Client: The target is a DUF982 domain-containing protein from Mesorhizobium waimense: MPKSIYDRGLLKPPDIARLQRVFDEACQRREAHPESAEAREIALTLLALHNAGMVEEDMLMEAVGFRRLDSKSA

The starting antibody Fv, its heavy (HC) and light (LC) chains each numbered sequentially, is: VH: QVQLQQPGAELVKPGASVKMSCKASGYSITKYFMTWVKQRPGQGLEWIGDILPLFPYLNYNEKFKSKATLTVDTSSSTAYMQLRSLTSEDSAVYYCARTKTGDGEDDDDMDYWGQGTSVTVSS VL: DIVLTQSPVSLAVSLGQRATISCRASESVIYEDDDLMYWYQQKPGQAPKLLIYRASNLESGIPARFSGSGSRTDFTLTIHPVEADDVATYYCQQYLSPPLTFGGGTKLEIK

Co-folded model of the target and the binder:
């Protein structure tokens, strides 16, 4: 069963590995330097999605892989 | 080569604080999971907490929340742990470690440990 | 807190024989079909070294004579054949729930 949206934001090793892979790929696609404001927004968005129960790598990538996802109205 | 450098020893007085370093080289400290572990002489291992600079993510063992503060200075590639209000119970070796999180077989996802800092609280 | 109980506390094994070390968790450590159980070796005066991650996966650079098995609450580290270099204390650790507890350790000696 995927992680519930009611789970706390504790990151376990598999979660970290998943988020890191998506972060790296999203930054590469968007040509965002890892220390940039855009990269920071990608990281915060990924953490929020994880905390909301989104654990599938394809869905995470779809959510942050393009700049339209930097919008709060996404 | 991935390395985590820790000072070998710290001698401190009861009631004082100590801030020990863990200097990372051979990789970018920003996106890696780092853990801190305590080991008293002749005793087992005890988890203190984790830090991941990228998300900022910080998780403490409840036992250590009022004792330890974990930080990272990414510009110097150095993680820090500060211990406060030291007592003899704090005399131990303290390790920093880059924790393996994925399935990687190279330096990008291998477990690495510092050599440990031996803290002695004089009574 | 998830308590990890290792057994035996110590064991002596002849060179070339099998060493079997048990770690029992007070509650299941499974997460998304992975058992978040890790095995470490620590030699005197040295930092711990990861042997096995997620119950059964051998870390890079660790000899194949180390293996991990088990699921949910019952886990085993097996060393076969035992060599002189294996004299150490072995710890399990769970990564499911804070505090991320270690087992009490198992000291391996050569008989």
């Amino acid at each position: 069963m995927p992680k519930s949206i009611y789970d706390r934001g504790l990151l376990k090793p598999p979660d970290i590995a998943r988020l890191q892979r998506v972060f790296d790929e999203a930054c590469q696609r968007r040509e965002a330097h890892p220390e940039s404001a855009e990269a920071r927004e990608i990281a915060l968005t990924l953490l929020a999605l994880h905390n909301a129960g989104m654990v599938e790598e394809d869905m995470l990538m779809e959510a942050v892989g393009f700049r339209r996802l930097d919008s709060k109205s996404a | 080569q991935v390395q985590l450098q820790q000072p070998g020893a710290e001698l401190v007085k009861p009631g004082a604080s100590v801030k020990m370093s863990c200097k990372a080289s051979g990789y970018s400290i920003t996106k890696y999971f780092m853990t801190w572990v305590k080991q008293r002489p002749g005793q087992g291992l005890e988890w203190i907490g984790d830090i991941l600079p990228l998300f900022p993510y910080l998780n403490y063992n409840e036992k250590f929340k009022s004792k330890a503060t974990l930080t990272v200075d990414t510009s110097s590639s150095t993680a820090y742990m500060q211990l406060r209000s030291l007592t003899s119970e704090d005399s131990a070796v303290y390790y920093c470690a880059r924790t393996k999180t994925g399935d990687g077989e190279d330096d990008d996802d291998m477990d690495y440990w510092g050599q440990g800092t031996s803290v002695t609280v004089s009574s | 807190d998830i308590v990890l109980t290792q057994s035996p506390v110590s064991l002596a094994v002849s060179l070339g024989q099998r060493a079997t070390i048990s770690c029992r968790a007070s509650e299941s450590v499974i997460y998304e079909d992975d058992d978040l159980m890790y095995w470490y070796q620590q030699k005197p005066g040295q930092a711990p070294k990861l042997l096995i991650y997620r119950a059964s996966n051998l870390e890079s650079g660790i000899p194949a004579r180390f293996s991990g098995s088990g699921s949910r609450t019952d886990f085993t580290l097996t060393i076969h054949p035992v060599e002189a270099d294996d004299v150490a204390t072995y710890y399990c650790q769970q990564y499911l729930s804070p505090p991320l507890t270690f087992g009490g350790g198992t000291k391996l000696e050569i008989k």

Consultant: Every structure and outcome here comes from computational prediction of the interface, not from measurement.

Client: What's HC F33W + LC P98W likely to do to binding?

Consultant: Likely little or nothing. HC W33 adds target P13 to its contact with I16, and LC W98 trades target L10 for L11, K12, P13 and I16. But the pose shifts, costing HC K31 its salt bridge to target D24 and HC Y57 its hydrogen bond to the target L11 backbone. Gains and losses seem to cancel, and the starting design remains the incumbent.

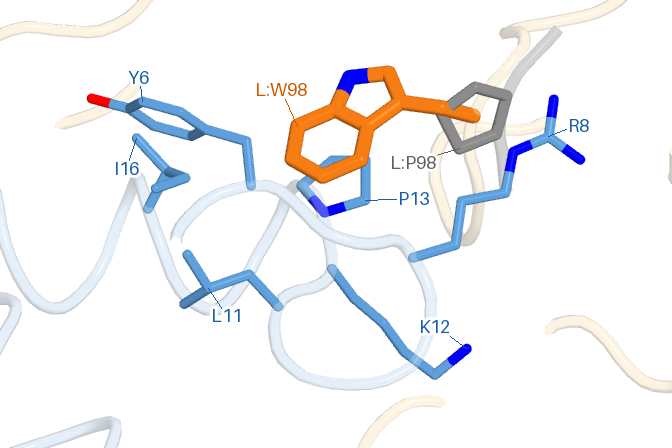
LC P98W near target L11, K12, P13 and I16, with the old binder laid onto the new pose; old side chains are gray, new ones orange and target residues blue. These views use one predicted model apiece and draw its polar contacts as dashes; only those that persist from model to model count as bonds in the text.

Client: Is predicted binding preserved, improved or reduced following HC K31N + HC Y57R?

Consultant: Sharply reduced, so both are dropped. No reliable complex emerges, leaving only the old contacts to reason from. Neutral asparagine cannot replace HC K31's salt bridge to target D24, and arginine puts a charge where HC Y57 lies against target L10 and L11. Either could be responsible.

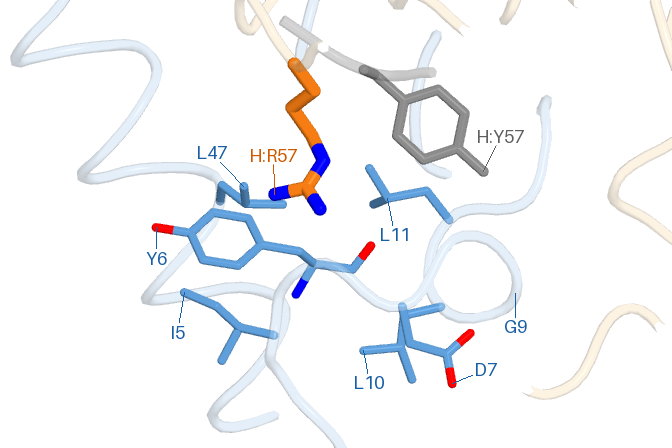
HC Y57R with target G9, L10, L11 and L47.

Client: Predict the outcome of HC L54I + LC Y31S on complex formation.

Consultant: It is predicted to be strongly disfavoured, with no trustworthy binding arrangement. In the incumbent, which stays, HC L54 rests on target F23 and A43, while LC Y31 covers target K12 and hydrogen-bonds to D15. Serine probably lacks the reach for that job, though isoleucine's different branching may also matter.

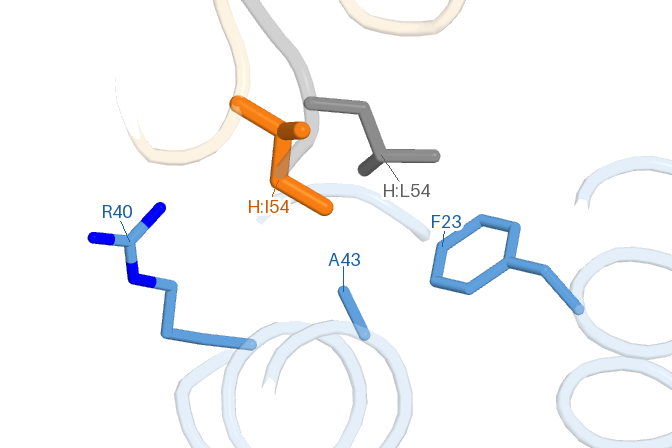
HC L54I laid onto the earlier pose, with target F23, R40 and A43.

Client: What's HC L54P + LC Y31D likely to do?

Consultant: Likely diminish binding greatly. Again the placement is uncertain and the incumbent stands. Proline could distort the HC loop, and aspartate would bring negative charge near target D15. Both steps at these positions remove the LC tyrosine ring, but neither separates that from losing HC L54.

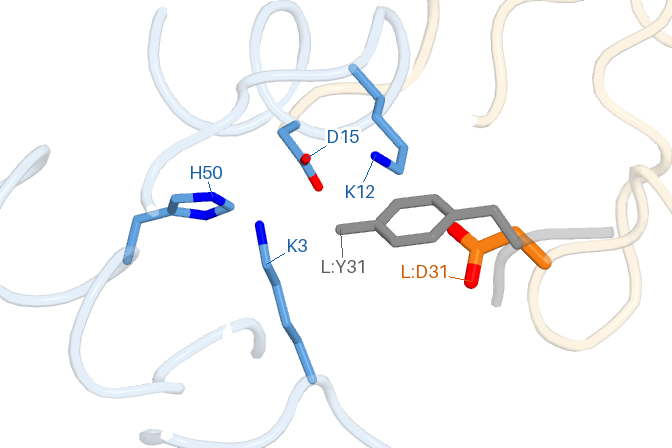
LC Y31D laid onto the earlier pose, with target K3, K12, D15 and H50.

Client: Is binding preserved, improved or reduced following HC Y32F + LC Y95N?

Consultant: Reduced, in the prediction, so neither is kept. HC position 32 only grazes target Q20 either way, and LC N95 still meets target P13. Nearby, LC R54 gains target P14 while LC L36 loses target K12. These small rearrangements don't clearly explain the decline.

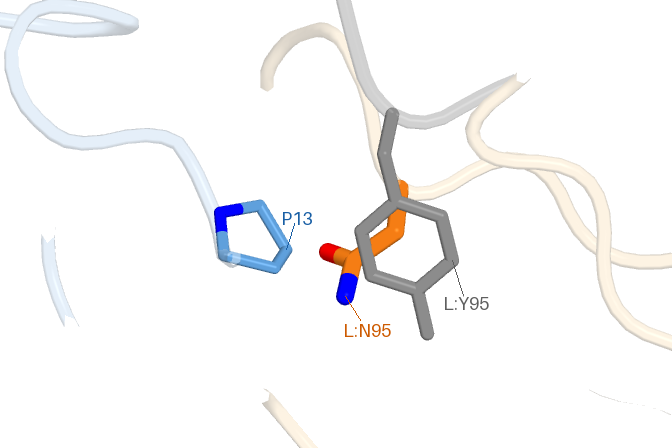
LC Y95N beside target P13.

Client: How would HC T101V + LC Y95R affect complex formation?

Consultant: It is predicted to be favoured, making this the new incumbent. Valine swaps threonine's hydroxyl for a methyl, keeping target P13 and I16 and adding A17. That plausibly suits this nonpolar face of the helix. LC R95 touches target P13 as tyrosine did, and its share of the gain is unknown.

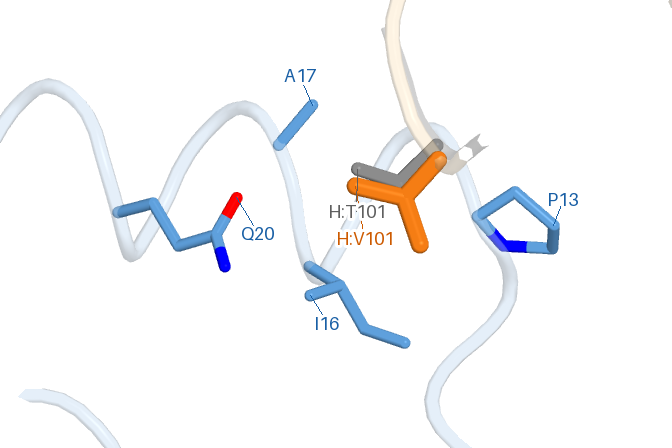
HC T101V with target P13, I16, A17 and Q20.

Client: What's HC K31R + HC V101T likely to do to binding?

Consultant: Likely diminish it. HC R31 retains lysine's backbone hydrogen bond to target Q20 and salt bridge to D24. HC T101 gains a hydrogen bond to target Q20 but gives up A17. This suggests that nonpolar contact is worth more here, although arginine may carry its own cost. The incumbent is unchanged.

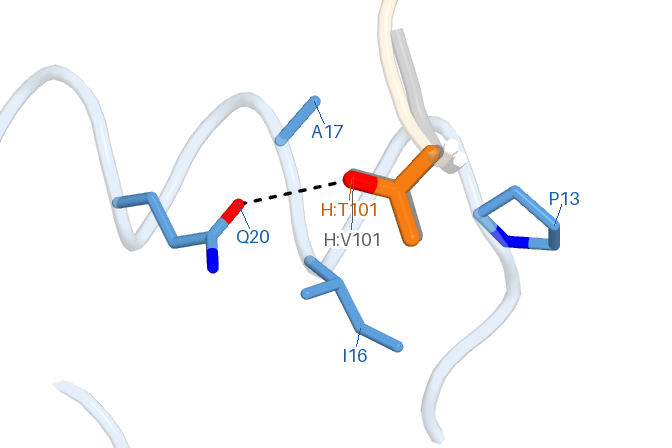
HC V101T with target P13, I16, A17 and Q20.

Client: Is predicted binding preserved, improved or reduced following LC L96D + LC P98S?

Consultant: Improved, and both carry forward. LC L96 leans against target K12 and hydrogen-bonds to it through the backbone. Aspartate keeps that bond and pairs with the lysine's positive charge. LC S98 touches target L10 just as proline did, so the salt bridge is the more visible explanation, though it isn't isolated.

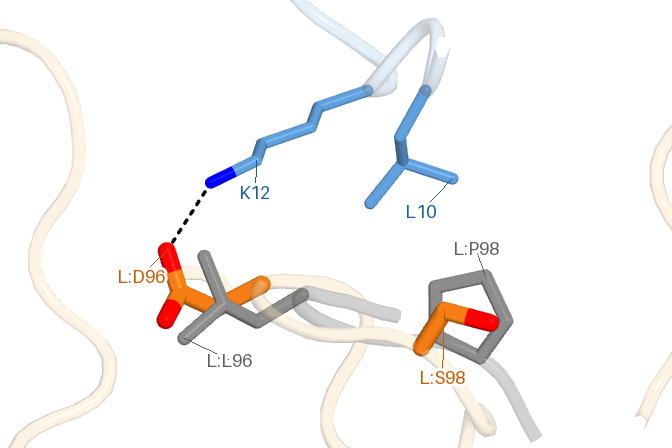
LC L96D + LC P98S with target L10 and K12.

Client: Predict the outcome of LC E32K + LC L36F.

Consultant: Complex formation is predicted to be heavily disfavoured, with no dependable structure, and both are discarded. LC E32 sits near the like charge of target D15 but forms a salt bridge with R18. Lysine could relieve the first repulsion only to be repelled by the arginine. Phenylalanine may also crowd the spot where LC L36 meets target K12 and P14.

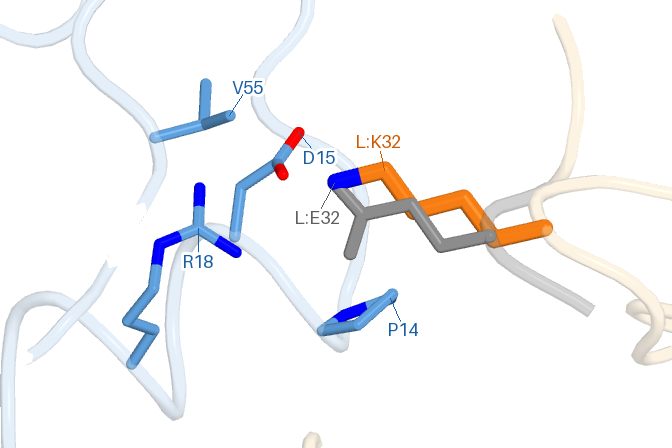
LC E32K with target P14, D15, R18 and V55.

Client: What's HC Y32D + HC V101W likely to do?

Consultant: Likely weaken binding, so the incumbent holds. HC D32 loses tyrosine's faint contact with target Q20. HC W101 reaches the same target P13, I16 and A17 as valine, so its bulk finds no new partner. A poorer fit is possible, but the contacts don't settle the cause.

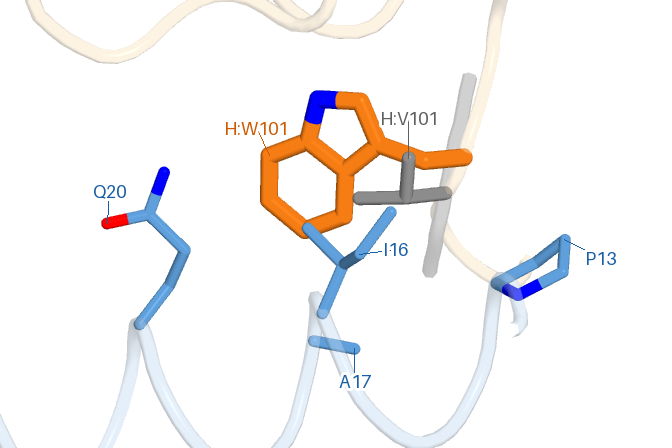
HC V101W with target P13, I16, A17 and Q20.

Client: Is binding preserved, improved or reduced following HC Y57F + LC S98P?

Consultant: Predicted to be reduced, and neither is adopted. HC F57 keeps target L11 and adds I5, I16 and L47, but without the hydroxyl it loses the hydrogen bond to the L11 backbone. LC P98 touches target G9 instead of L10. The extra hydrophobic contact apparently cannot offset the lost bond, the restored proline, or both.

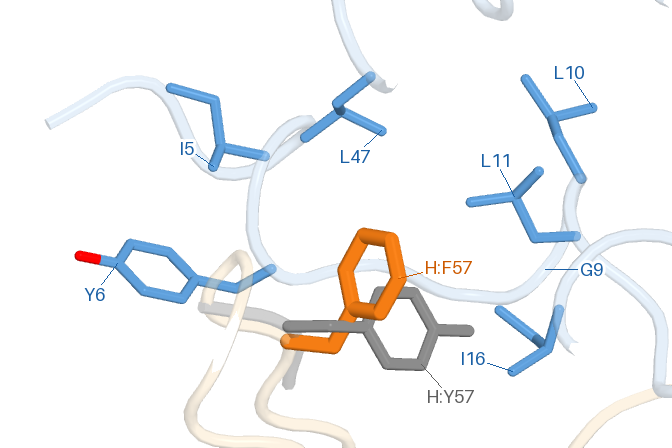
HC Y57F with target I5, L10, L11, I16 and L47.

Client: What is the outcome of HC Y32Q + HC L54F for complex formation?

Consultant: It is predicted to be essentially unaffected, so the incumbent stays. HC Q32 remains marginal at target Q20. HC F54 keeps target F23, A43 and a backbone hydrogen bond to R40, and spreads onto P34, E35 and A39. Its neighbours gain some contacts, but HC F55 loses target L47. There seems to be room for a ring, without a net benefit.

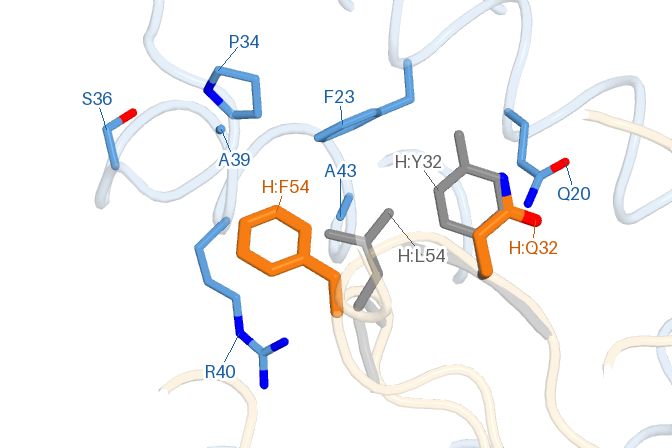
HC Y32Q + HC L54F with target Q20, F23, P34, A39, R40 and A43.

Client: What's HC F33V + HC F55Y likely to do to binding?

Consultant: Likely enhance it, and this becomes the incumbent. The smaller HC V33 still reaches target I16. HC Y55 keeps the ring against target L19, A43 and L47 and gains a backbone hydrogen bond to R40, while HC K31 picks up target F23. The loops may sit better, but neither mutation can take sole credit.

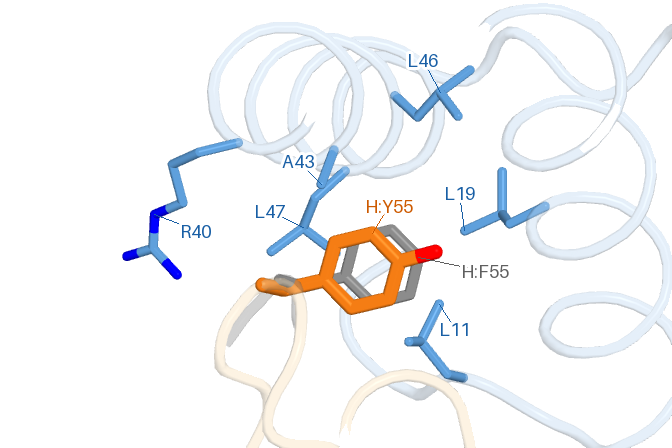
HC F55Y with target L19, R40, A43 and L47.

Client: Is predicted binding preserved, improved or reduced following HC P56Y + HC N59H?

Consultant: Improved, so both join the incumbent. HC P56 only brushes target R40 and L47, whereas tyrosine lies against R40 and L44. HC N59 hardly reaches target L10, whereas histidine covers G9 and L10. Both rings appear to fill underused edges. HC P53 also gains a backbone hydrogen bond to target R40, while HC Y55 exchanges its own for a bond to the target L19 backbone.

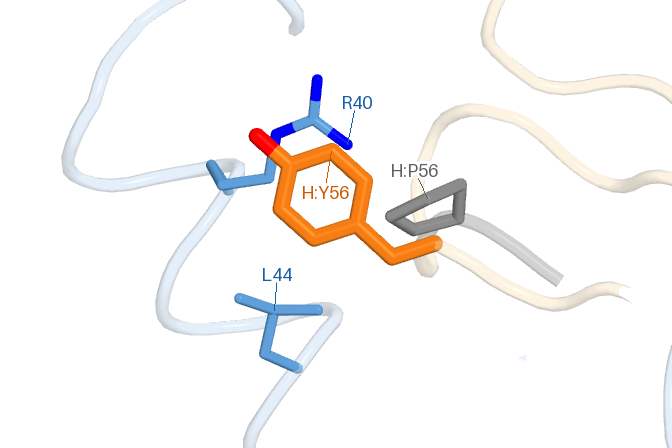
HC P56Y with target R40 and L44.

Client: Predict the outcome of HC Y56W + HC Y57I on complex formation.

Consultant: It is predicted to be disfavoured, and the incumbent is retained. HC W56 finds nothing beyond target R40 and L44. HC I57 touches target L11 and L47 but loses the hydrogen bond to the L11 backbone. HC H59 takes over bonding to that backbone, yet HC Y55 loses its bond to target L19. The disturbed polar network may be the cost.

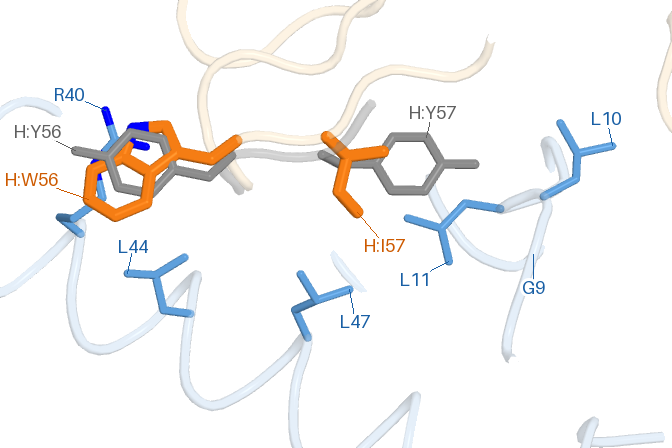
HC Y56W + HC Y57I with target L10, L11, R40, L44 and L47.

Client: Which design is best overall?

Consultant: The one carrying HC F33V + F55Y + P56Y + N59H + T101V and LC Y95R + L96D + P98S. It has a confidently modelled interface and is predicted to bind far better than the start: VH: QVQLQQPGAELVKPGASVKMSCKASGYSITKYVMTWVKQRPGQGLEWIGDILPLYYYLHYNEKFKSKATLTVDTSSSTAYMQLRSLTSEDSAVYYCARTKVGDGEDDDDMDYWGQGTSVTVSS VL: DIVLTQSPVSLAVSLGQRATISCRASESVIYEDDDLMYWYQQKPGQAPKLLIYRASNLESGIPARFSGSGSRTDFTLTIHPVEADDVATYYCQQRDSSPLTFGGGTKLEIK

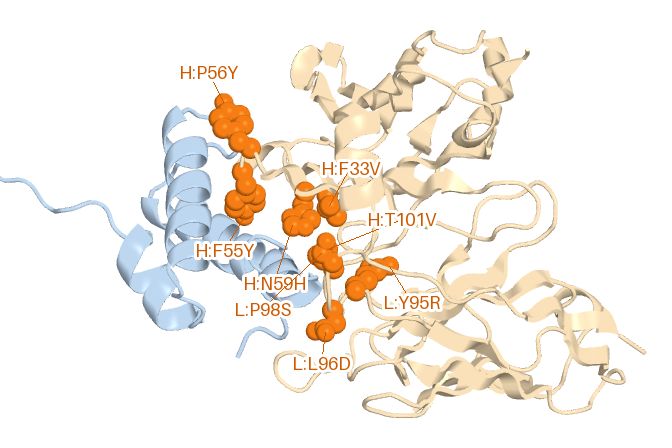
The final complex, with the target pale blue, the binder pale orange and side chains differing from the start as orange spheres.

Client: What does this target want from a binder?

Consultant: The predictions favour nonpolar contact along its helices, flanked by matched charges and hydrogen bonds. Modest hydrophobic side chains suffice around target P13, I16 and A17, supplied by HC V33, L52 and V101. HC L54 covers target F23 and A43, and phenylalanine appears tolerated there.

Rings suit the neighbouring surface: HC Y55 on target L19, A43 and L47, HC Y56 on R40 and L44, and HC H59 on G9 and L10. Tyrosines that also hydrogen-bond are favoured at HC 57, against the target L11 backbone, and LC 31, against target D15. The favoured charge pairs are HC K31 with target D24, LC E32 with target R18, and LC D96 with target K12.

The predictions argue against removing or reversing those charges, replacing HC Y57 or LC Y31, putting threonine at HC 101, and adding tryptophan where it reaches nothing new. Because the mutations come in pairs, each of these preferences is an inference.